# Nanobody design against an Acetobacterium 4Fe-4S ferredoxin

Target, the 4Fe-4S ferredoxin from Acetobacterium: MAKQWYPVIDYGTCISCGSCTEKCTHGVYDKEKAPSALVVYPDGCVDHCHGCGNLCPSGSITYSGDDTDWVPPNR

Starting nanobody, numbered sequentially rather than by an antibody scheme: QVQLVESGGGLVQAGGSLRLSCAASGRTSDIESIGWFRQAPGKERDIVAAIFISLGRIYYADSVKGRFTISRDNAKNTVYLQMNSLKPEDTAVYYCNAVWDDYEYYDYRTSWGQGTQVTVSS

This is the structural model for those sequences.
Amino acid sequence: MAKQWYPVIDYGTCISCGSCTEKCTHGVYDKEKAPSALVVYPDGCVDHCHGCGNLCPSGSITYSGDDTDWVPPNR
Amino acid sequence: QVQLVESGGGLVQAGGSLRLSCAASGRTSDIESIGWFRQAPGKERDIVAAIFISLGRIYYADSVKGRFTISRDNAKNTVYLQMNSLKPEDTAVYYCNAVWDDYEYYDYRTSWGQGTQVTVSS
């Protein structure tokens, strides 16, 4: 079964800054679509990584399968 | 750590102008984004404007475009918000906010200032 951990973008609150795409080193986002946040390679995301979520200034990123007490900042 | 101190808030008549300052100290070279949020009574805290440093991008909320200008003085580690054509609905506590790279912990962290009150009277 495919890996369950990957970022999920709330496009209603996303400000299209491009930070998540620029800073992710695992190829999860499509760099050609920046500043739009488009997840194209969810399997590249490191299990339980919250890096792009903590980076997001509008708190617009959550994670599929997250059963921890982490919450997006600024929400 | 990154510390932020706001100044420049106050009372102003509608149509007037104010300039807010946010002085950053500490690990200022690690800041990825810095900007302003505001919170009016009974409302959620909303982003107003931000600079995304490595990206070279500036964001403005639709409600302030054309009236507010964010700028940065790198030599002083200070970010400014020039607020022109102020309206009563701009009344809020304005907070400086920075997201910074806490690379020793492989994480990004957020710092907030204490807030500065802006009141626009009609």

Every structure and outcome here is a prediction, and none rests on measured binding.

## Round 1: What do p.Leu55Ser, p.Arg57Asn, p.Tyr59Val and p.Tyr108His do together?

Result: The variant scores far below the starting design, which remains the current lead.

In the starting CDR2, Leu55 lies against target Gly18, Ser19 and Glu22, Arg57 hydrogen-bonds to the target's Cys17 backbone, and Tyr59 touches target Ile15. CDR3's Tyr108 covers target Lys23, Gly51, Asn54 and Leu55. The variant cannot be placed reliably. Shrinking all four side chains may remove too much contact surface, but none can be blamed individually.

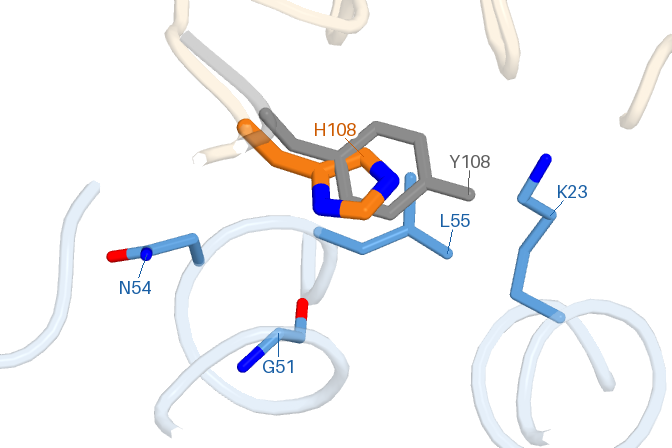
The p.Tyr108His change beside target Lys23, Gly51, Asn54 and Leu55, with the old side chain gray, the new one orange and target residues blue. In every panel, a dashed line is a polar contact in that particular model; only those that persist from model to model count as bonds in the text.

## Round 2: What does p.Ser54Ala do in CDR2?

Result: It scores level with the current lead and is not kept.

Serine's hydroxyl hydrogen-bonds to target Lys23, whereas alanine only grazes that residue. The bond appears dispensable, perhaps because water can satisfy the lysine equally well.

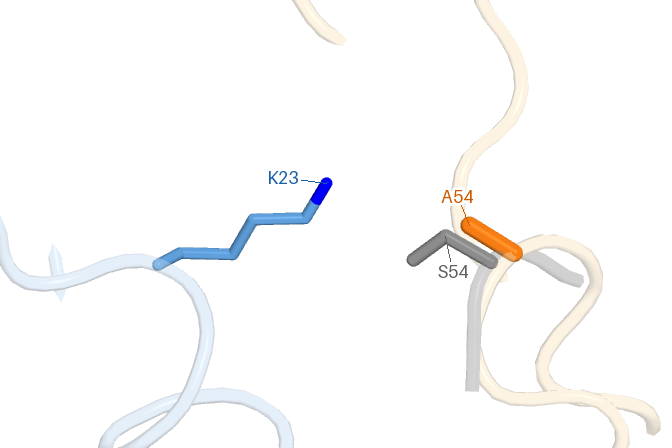
The p.Ser54Ala change beside target Lys23.

## Round 3: How does p.Leu55Phe fare in CDR2?

Result: Predicted binding is essentially unchanged, so leucine stays.

Phenylalanine retains the contacts with target Gly18, Ser19 and Glu22 and also reaches Cys17. There seems to be room for a ring on this partly polar surface, but little reward for it.

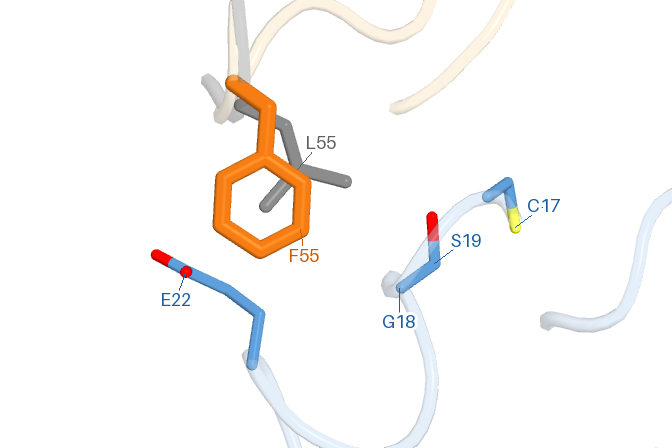
The p.Leu55Phe change with target Cys17, Gly18, Ser19 and Glu22.

## Round 4: What follows from p.Tyr108Glu in CDR3?

Result: This is a poorer predicted binder, and the current lead stands.

Tyrosine spans helical residues Lys23, Gly51, Asn54 and Leu55 of the target. With glutamate, no dependable binding arrangement emerges. Although a lysine is nearby, a charged carboxylate is costly to bury and probably suits the glycine and leucine surface poorly.

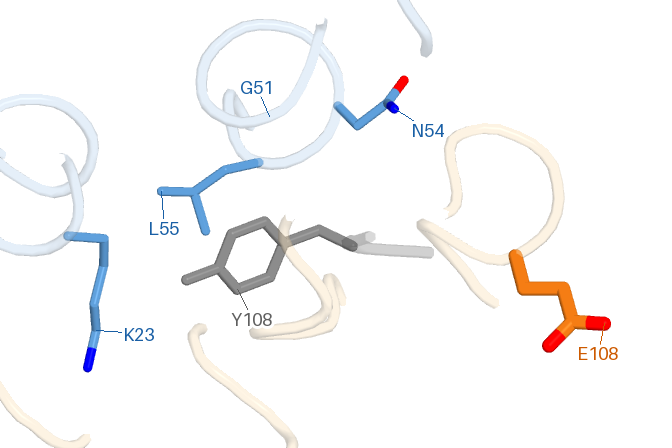
The p.Tyr108Glu variant laid onto the earlier pose, with target Lys23, Gly51, Asn54 and Leu55.

## Round 5: What about p.Leu55Met?

Result: The change is expected neither to help nor to hurt, and is set aside.

Like phenylalanine, methionine adds target Cys17 to leucine's contacts. Binder Ser54 also gains a hydrogen bond to target Glu22. This CDR2 position apparently accepts several sizeable hydrophobic side chains.

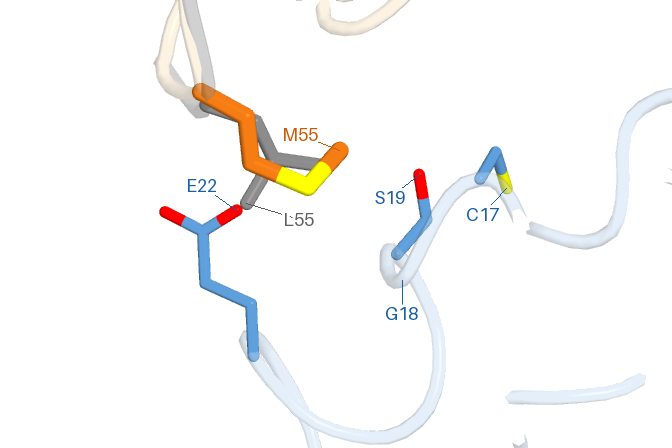
The p.Leu55Met change with target Cys17, Gly18, Ser19 and Glu22.

## Round 6: What does p.Glu32Tyr do in CDR1?

Result: The variant scores about the same as the current lead, so glutamate stays.

Glutamate forms a salt bridge with target Lys23 and touches target Leu55. Tyrosine rests against both and hydrogen-bonds to target Ser19 and Glu22. Binder Ser54 gains a bond to Glu22, while binder Leu55 loses Ser19. The new contacts may simply offset the lost charge pair.

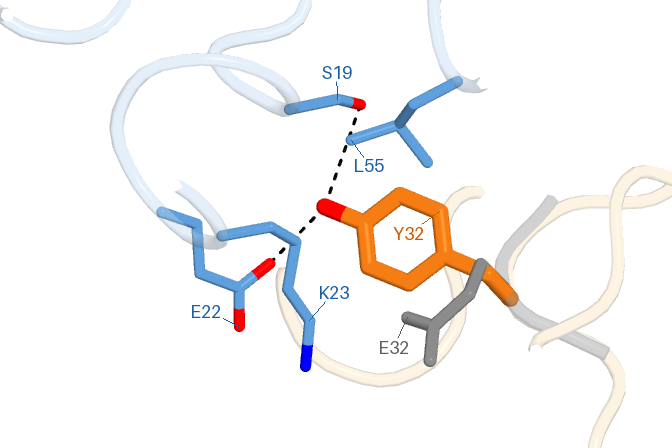
The p.Glu32Tyr change with target Ser19, Glu22, Lys23 and Leu55.

## Round 7: How does p.Ser33Trp fare in CDR1?

Result: It scores above the starting design and becomes the current lead.

Serine has no lasting contact with the target. Tryptophan reaches across to lie against target Pro57 and hydrogen-bonds to the backbone of target Leu55. Its indole offers both a flat nonpolar face and a hydrogen-bond donor, which together plausibly outweigh binder Phe52 losing contact with target Ile15.

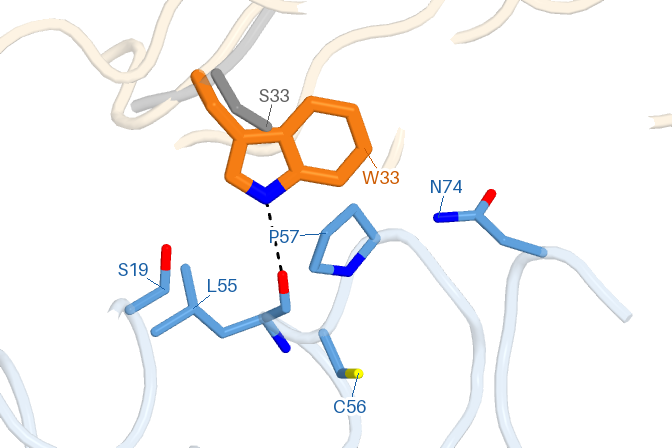
The p.Ser33Trp change with target Ser19, Leu55, Cys56, Pro57 and Asn74.

## Round 8: What does p.Ile58Thr do in CDR2?

Result: Predicted binding holds steady, and the change is not adopted.

Neither side chain consistently touches the target, which probably explains why added polarity matters little here.

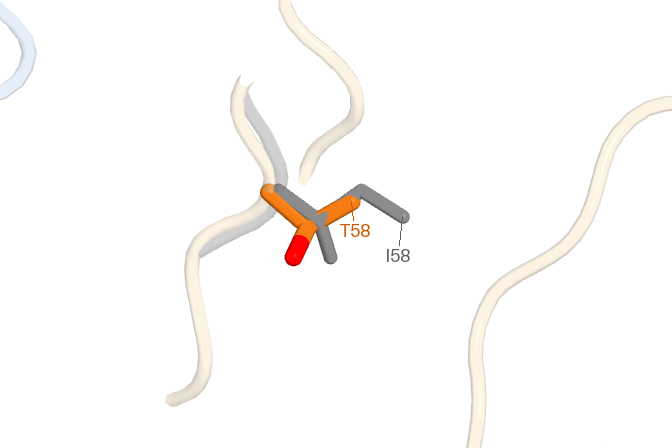
The p.Ile58Thr change, with no target residue near enough to draw.

## Round 9: What comes of p.Ile34Asn, p.Arg57Thr, p.Asp107Asn and p.Arg109Ser?

Result: The combination is a better predicted binder, and all four changes enter the current lead.

Thr57 gives up arginine's hydrogen bond to the target's Cys17 backbone. In CDR3, Asn107 preserves aspartate's bond to target Asn54. Positions 34 and 109 have no steady target contact before or after.

Elsewhere, binder Trp33 gains packing with target Leu55 and Asn74, and framework Arg45 meets target Arg75, while binder Leu55 loses target Ser19. The benefit may be indirect, through better seating of Trp33, but no single change can be credited.

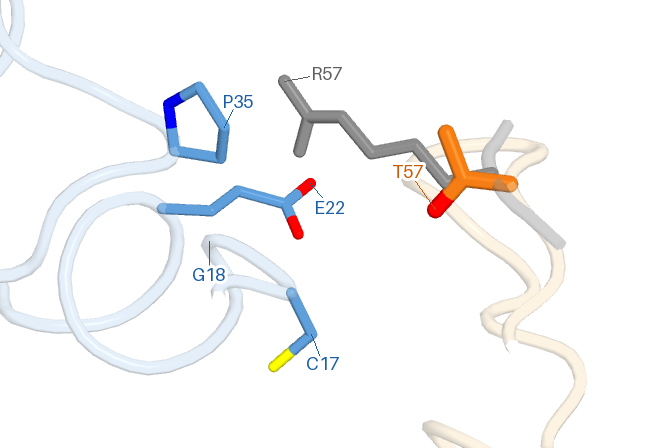
The p.Arg57Thr change with target Cys17, Gly18, Glu22 and Pro35.

## Round 10: What happens with p.Phe52Tyr, p.Tyr59Ala and p.Tyr108Asn?

Result: The set scores on a par with the current lead and is not carried forward.

The binder shifts on the target. Position 52 trades target Cys17 and Pro57 for hydrogen bonds to Ser19 and the target's Leu55 backbone. Position 59 moves from target Ile15 to Cys17. Asn108 leaves target Gly51 and Leu55, touches Pro73, and bonds to Asn54 and the Val71 backbone. Trp33's backbone bond switches from target Leu55 to Asn54. New polar contacts may compensate for the two lost rings in this alternative arrangement.

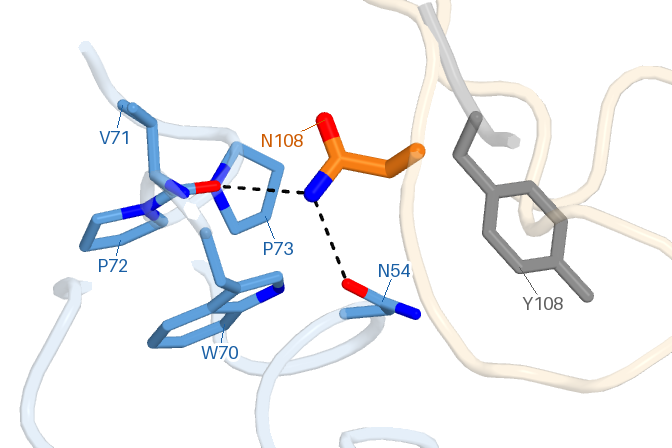
The p.Tyr108Asn change, with the old binder laid onto the new pose, beside target Asn54, Trp70, Val71, Pro72 and Pro73.

## Round 11: What is the effect of p.Tyr59Leu in CDR2?

Result: It is expected to hurt binding, so tyrosine stays.

Leucine keeps tyrosine's contact with target Ile15 and adds Cys17, while binder Phe52 gains target Ser19. These contacts do not explain the decline, and they show that touching more residues need not improve a design.

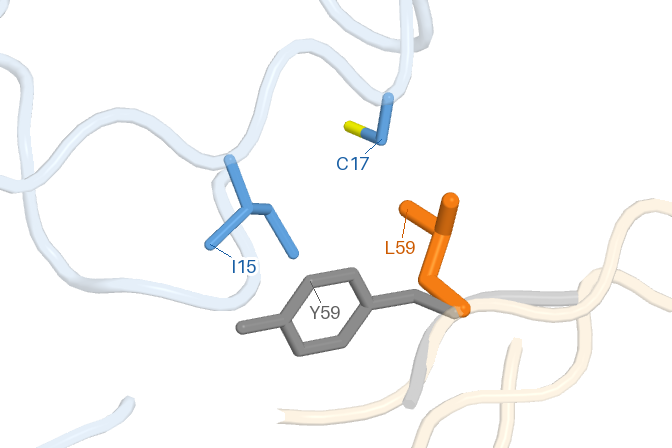
The p.Tyr59Leu change with target Ile15 and Cys17.

## Round 12: What do p.Trp33Ser, p.Thr57Arg, p.Asn107Asp and p.Ser109Arg do together?

Result: These reversions score far below the current lead and are dropped.

Ser33 loses tryptophan's backbone hydrogen bond and its packing with target Leu55, Pro57 and Asn74. Arg57 regains target Cys17 and Pro35, Asp107 still bonds to target Asn54, and Arg109 makes no steady contact. Given round 7, losing tryptophan is probably a major cause, though the other reversions may contribute.

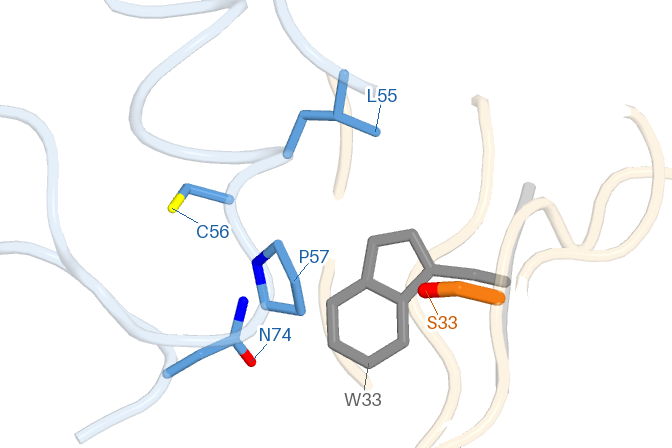
The p.Trp33Ser change with target Leu55, Cys56, Pro57 and Asn74.

## Round 13: How do p.Leu55Ile, p.Val99Ile and p.Thr110Phe fare?

Result: This is a much poorer predicted binder, leaving the current lead in place.

Binder Ile55 keeps target Glu22 and adds Ser19. In CDR3, Ile99 touches target Leu55 as valine does, while Phe110 exchanges threonine's hydrogen bond to target Asn74 for contact with Pro73. Binder Trp33 loses packing with target Leu55 and Asn74, and Arg45 loses target Arg75. Added bulk may unseat this region, but the responsible change is not isolated.

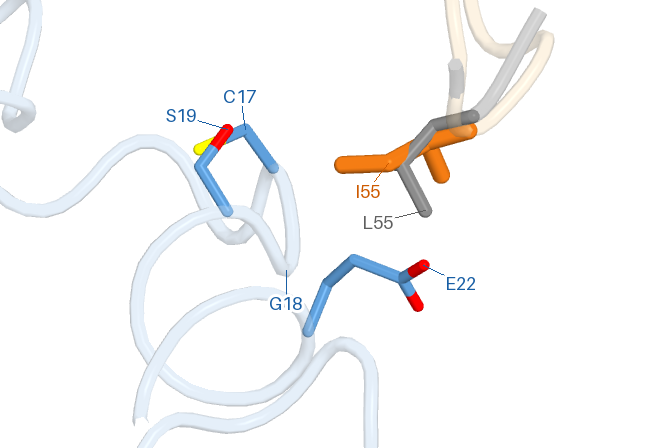
The p.Leu55Ile change with target Cys17, Gly18, Ser19 and Glu22.

## Round 14: What follows from p.Thr57Arg, p.Asn107Asp and p.Thr110Val?

Result: Predicted binding stays about the same, and none is kept.

Arg57 again reaches target Pro35 and the Cys17 backbone, and Asp107 retains the bond to target Asn54. Valine, similar in size to threonine, replaces the hydrogen bond to target Asn74 with packing against Pro73 and Asn74. Unless effects cancel, that bond is dispensable, and positions 57 and 107 explain little of rounds 9 and 12.

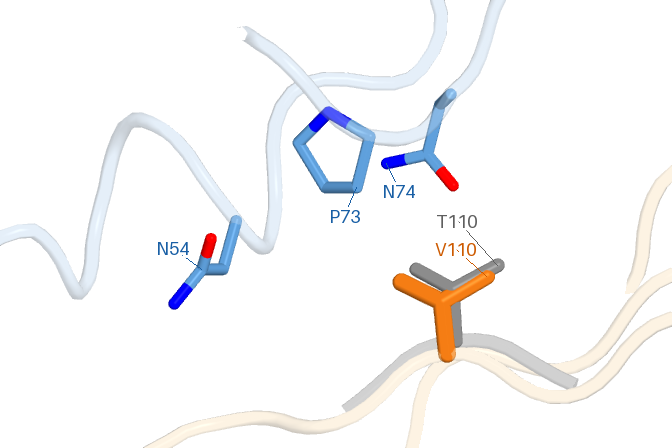
The p.Thr110Val change with target Asn54, Pro73 and Asn74.

## Round 15: What comes of p.Ile58Thr, p.Trp100Tyr and p.Glu104Asp?

Result: Together they are expected to help, and the variant becomes the current lead.

None of these positions steadily contacts the target, before or after. Binder Phe52 gains target Ser19, but it also does so in round 11, so contacts do not explain the improvement. Since p.Ile58Thr alone is neutral in round 8, the two smaller CDR3 side chains may matter, perhaps by altering the loop's shape.

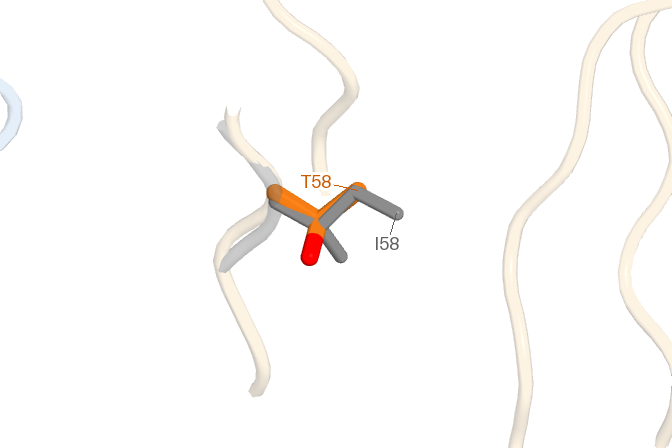
The p.Ile58Thr change, with no target residue close enough to show.

## Round 16: What happens with p.Phe52Ile, p.Ser54Trp, p.Tyr59Glu and p.Tyr106Phe?

Result: The variant scores far below the current lead and is not adopted.

Ile52 keeps target Cys17 but loses Ser19 and Pro57. Trp54 replaces serine's hydrogen bonds to target Glu22 and Lys23 with packing, and Glu59 puts a charge against target Ile15 and Cys17.

In CDR3, Tyr106 hydrogen-bonds to target His26, touches Cys49 and pairs backbone to backbone with Gly51. Phe106, lacking the hydroxyl, loses both bonds and lies against target Lys23, Cys24 and His26. Any of these changes could contribute.

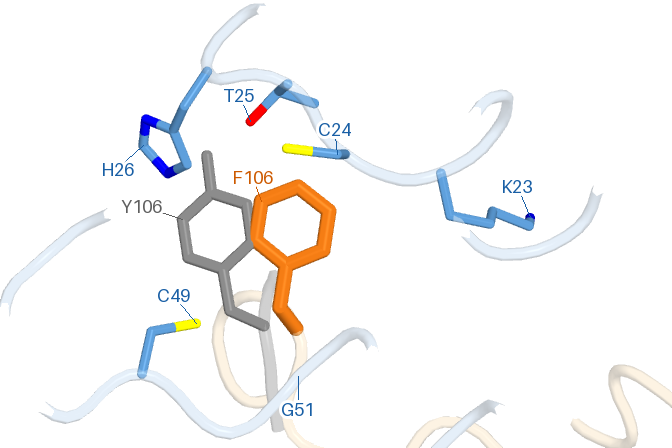
The p.Tyr106Phe change with target Lys23, Cys24, Thr25, His26, Cys49 and Gly51.

## The final design

The best design overall comes from round 15 and carries p.Ser33Trp, p.Ile34Asn, p.Arg57Thr, p.Ile58Thr, p.Trp100Tyr, p.Glu104Asp, p.Asp107Asn and p.Arg109Ser. It scores far above the start, and its interface is predicted with moderate confidence.

Final sequence: QVQLVESGGGLVQAGGSLRLSCAASGRTSDIEWNGWFRQAPGKERDIVAAIFISLGTTYYADSVKGRFTISRDNAKNTVYLQMNSLKPEDTAVYYCNAVYDDYDYYNYSTSWGQGTQVTVSS

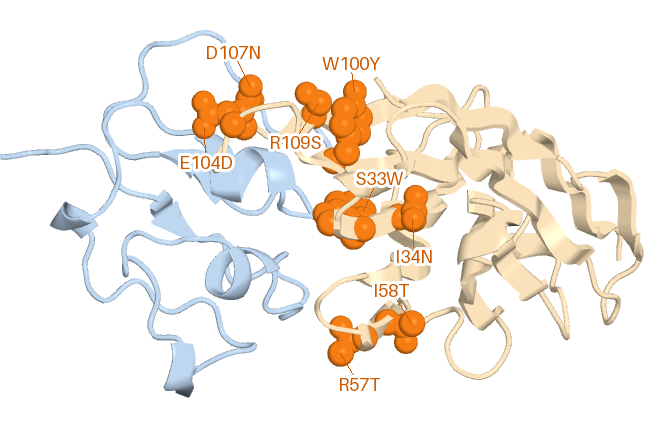
The final complex, with the target pale blue, the binder pale orange and side chains that differ from the start as orange spheres.

## What this target wants from a binder

The predictions most clearly favor tryptophan at binder position 33, covering target Leu55, Pro57 and Asn74 and bonding to the Leu55 backbone. They also favor keeping Tyr59 against target Ile15 and Tyr108 over target Gly51, Asn54 and Leu55, although a shifted pose manages without both.

Binder Phe52 near target Pro57, Val99 against target Leu55, Tyr106 at target His26 and a small residue at 110 beside target Asn74 are sensible to retain, though none is tested alone. Framework Phe37 and Trp112 also contact target Asn74.

Facing the target's Ser19 to Lys23 helix, the binder has more freedom: glutamate or tyrosine at 32, serine or alanine at 54, and leucine, methionine or phenylalanine at 55.

The predictions disfavor glutamate at 108, leucine at 59, shrinking several contact residues across CDR2 and CDR3 as in round 1, and combining Ile55, Ile99 and Phe110.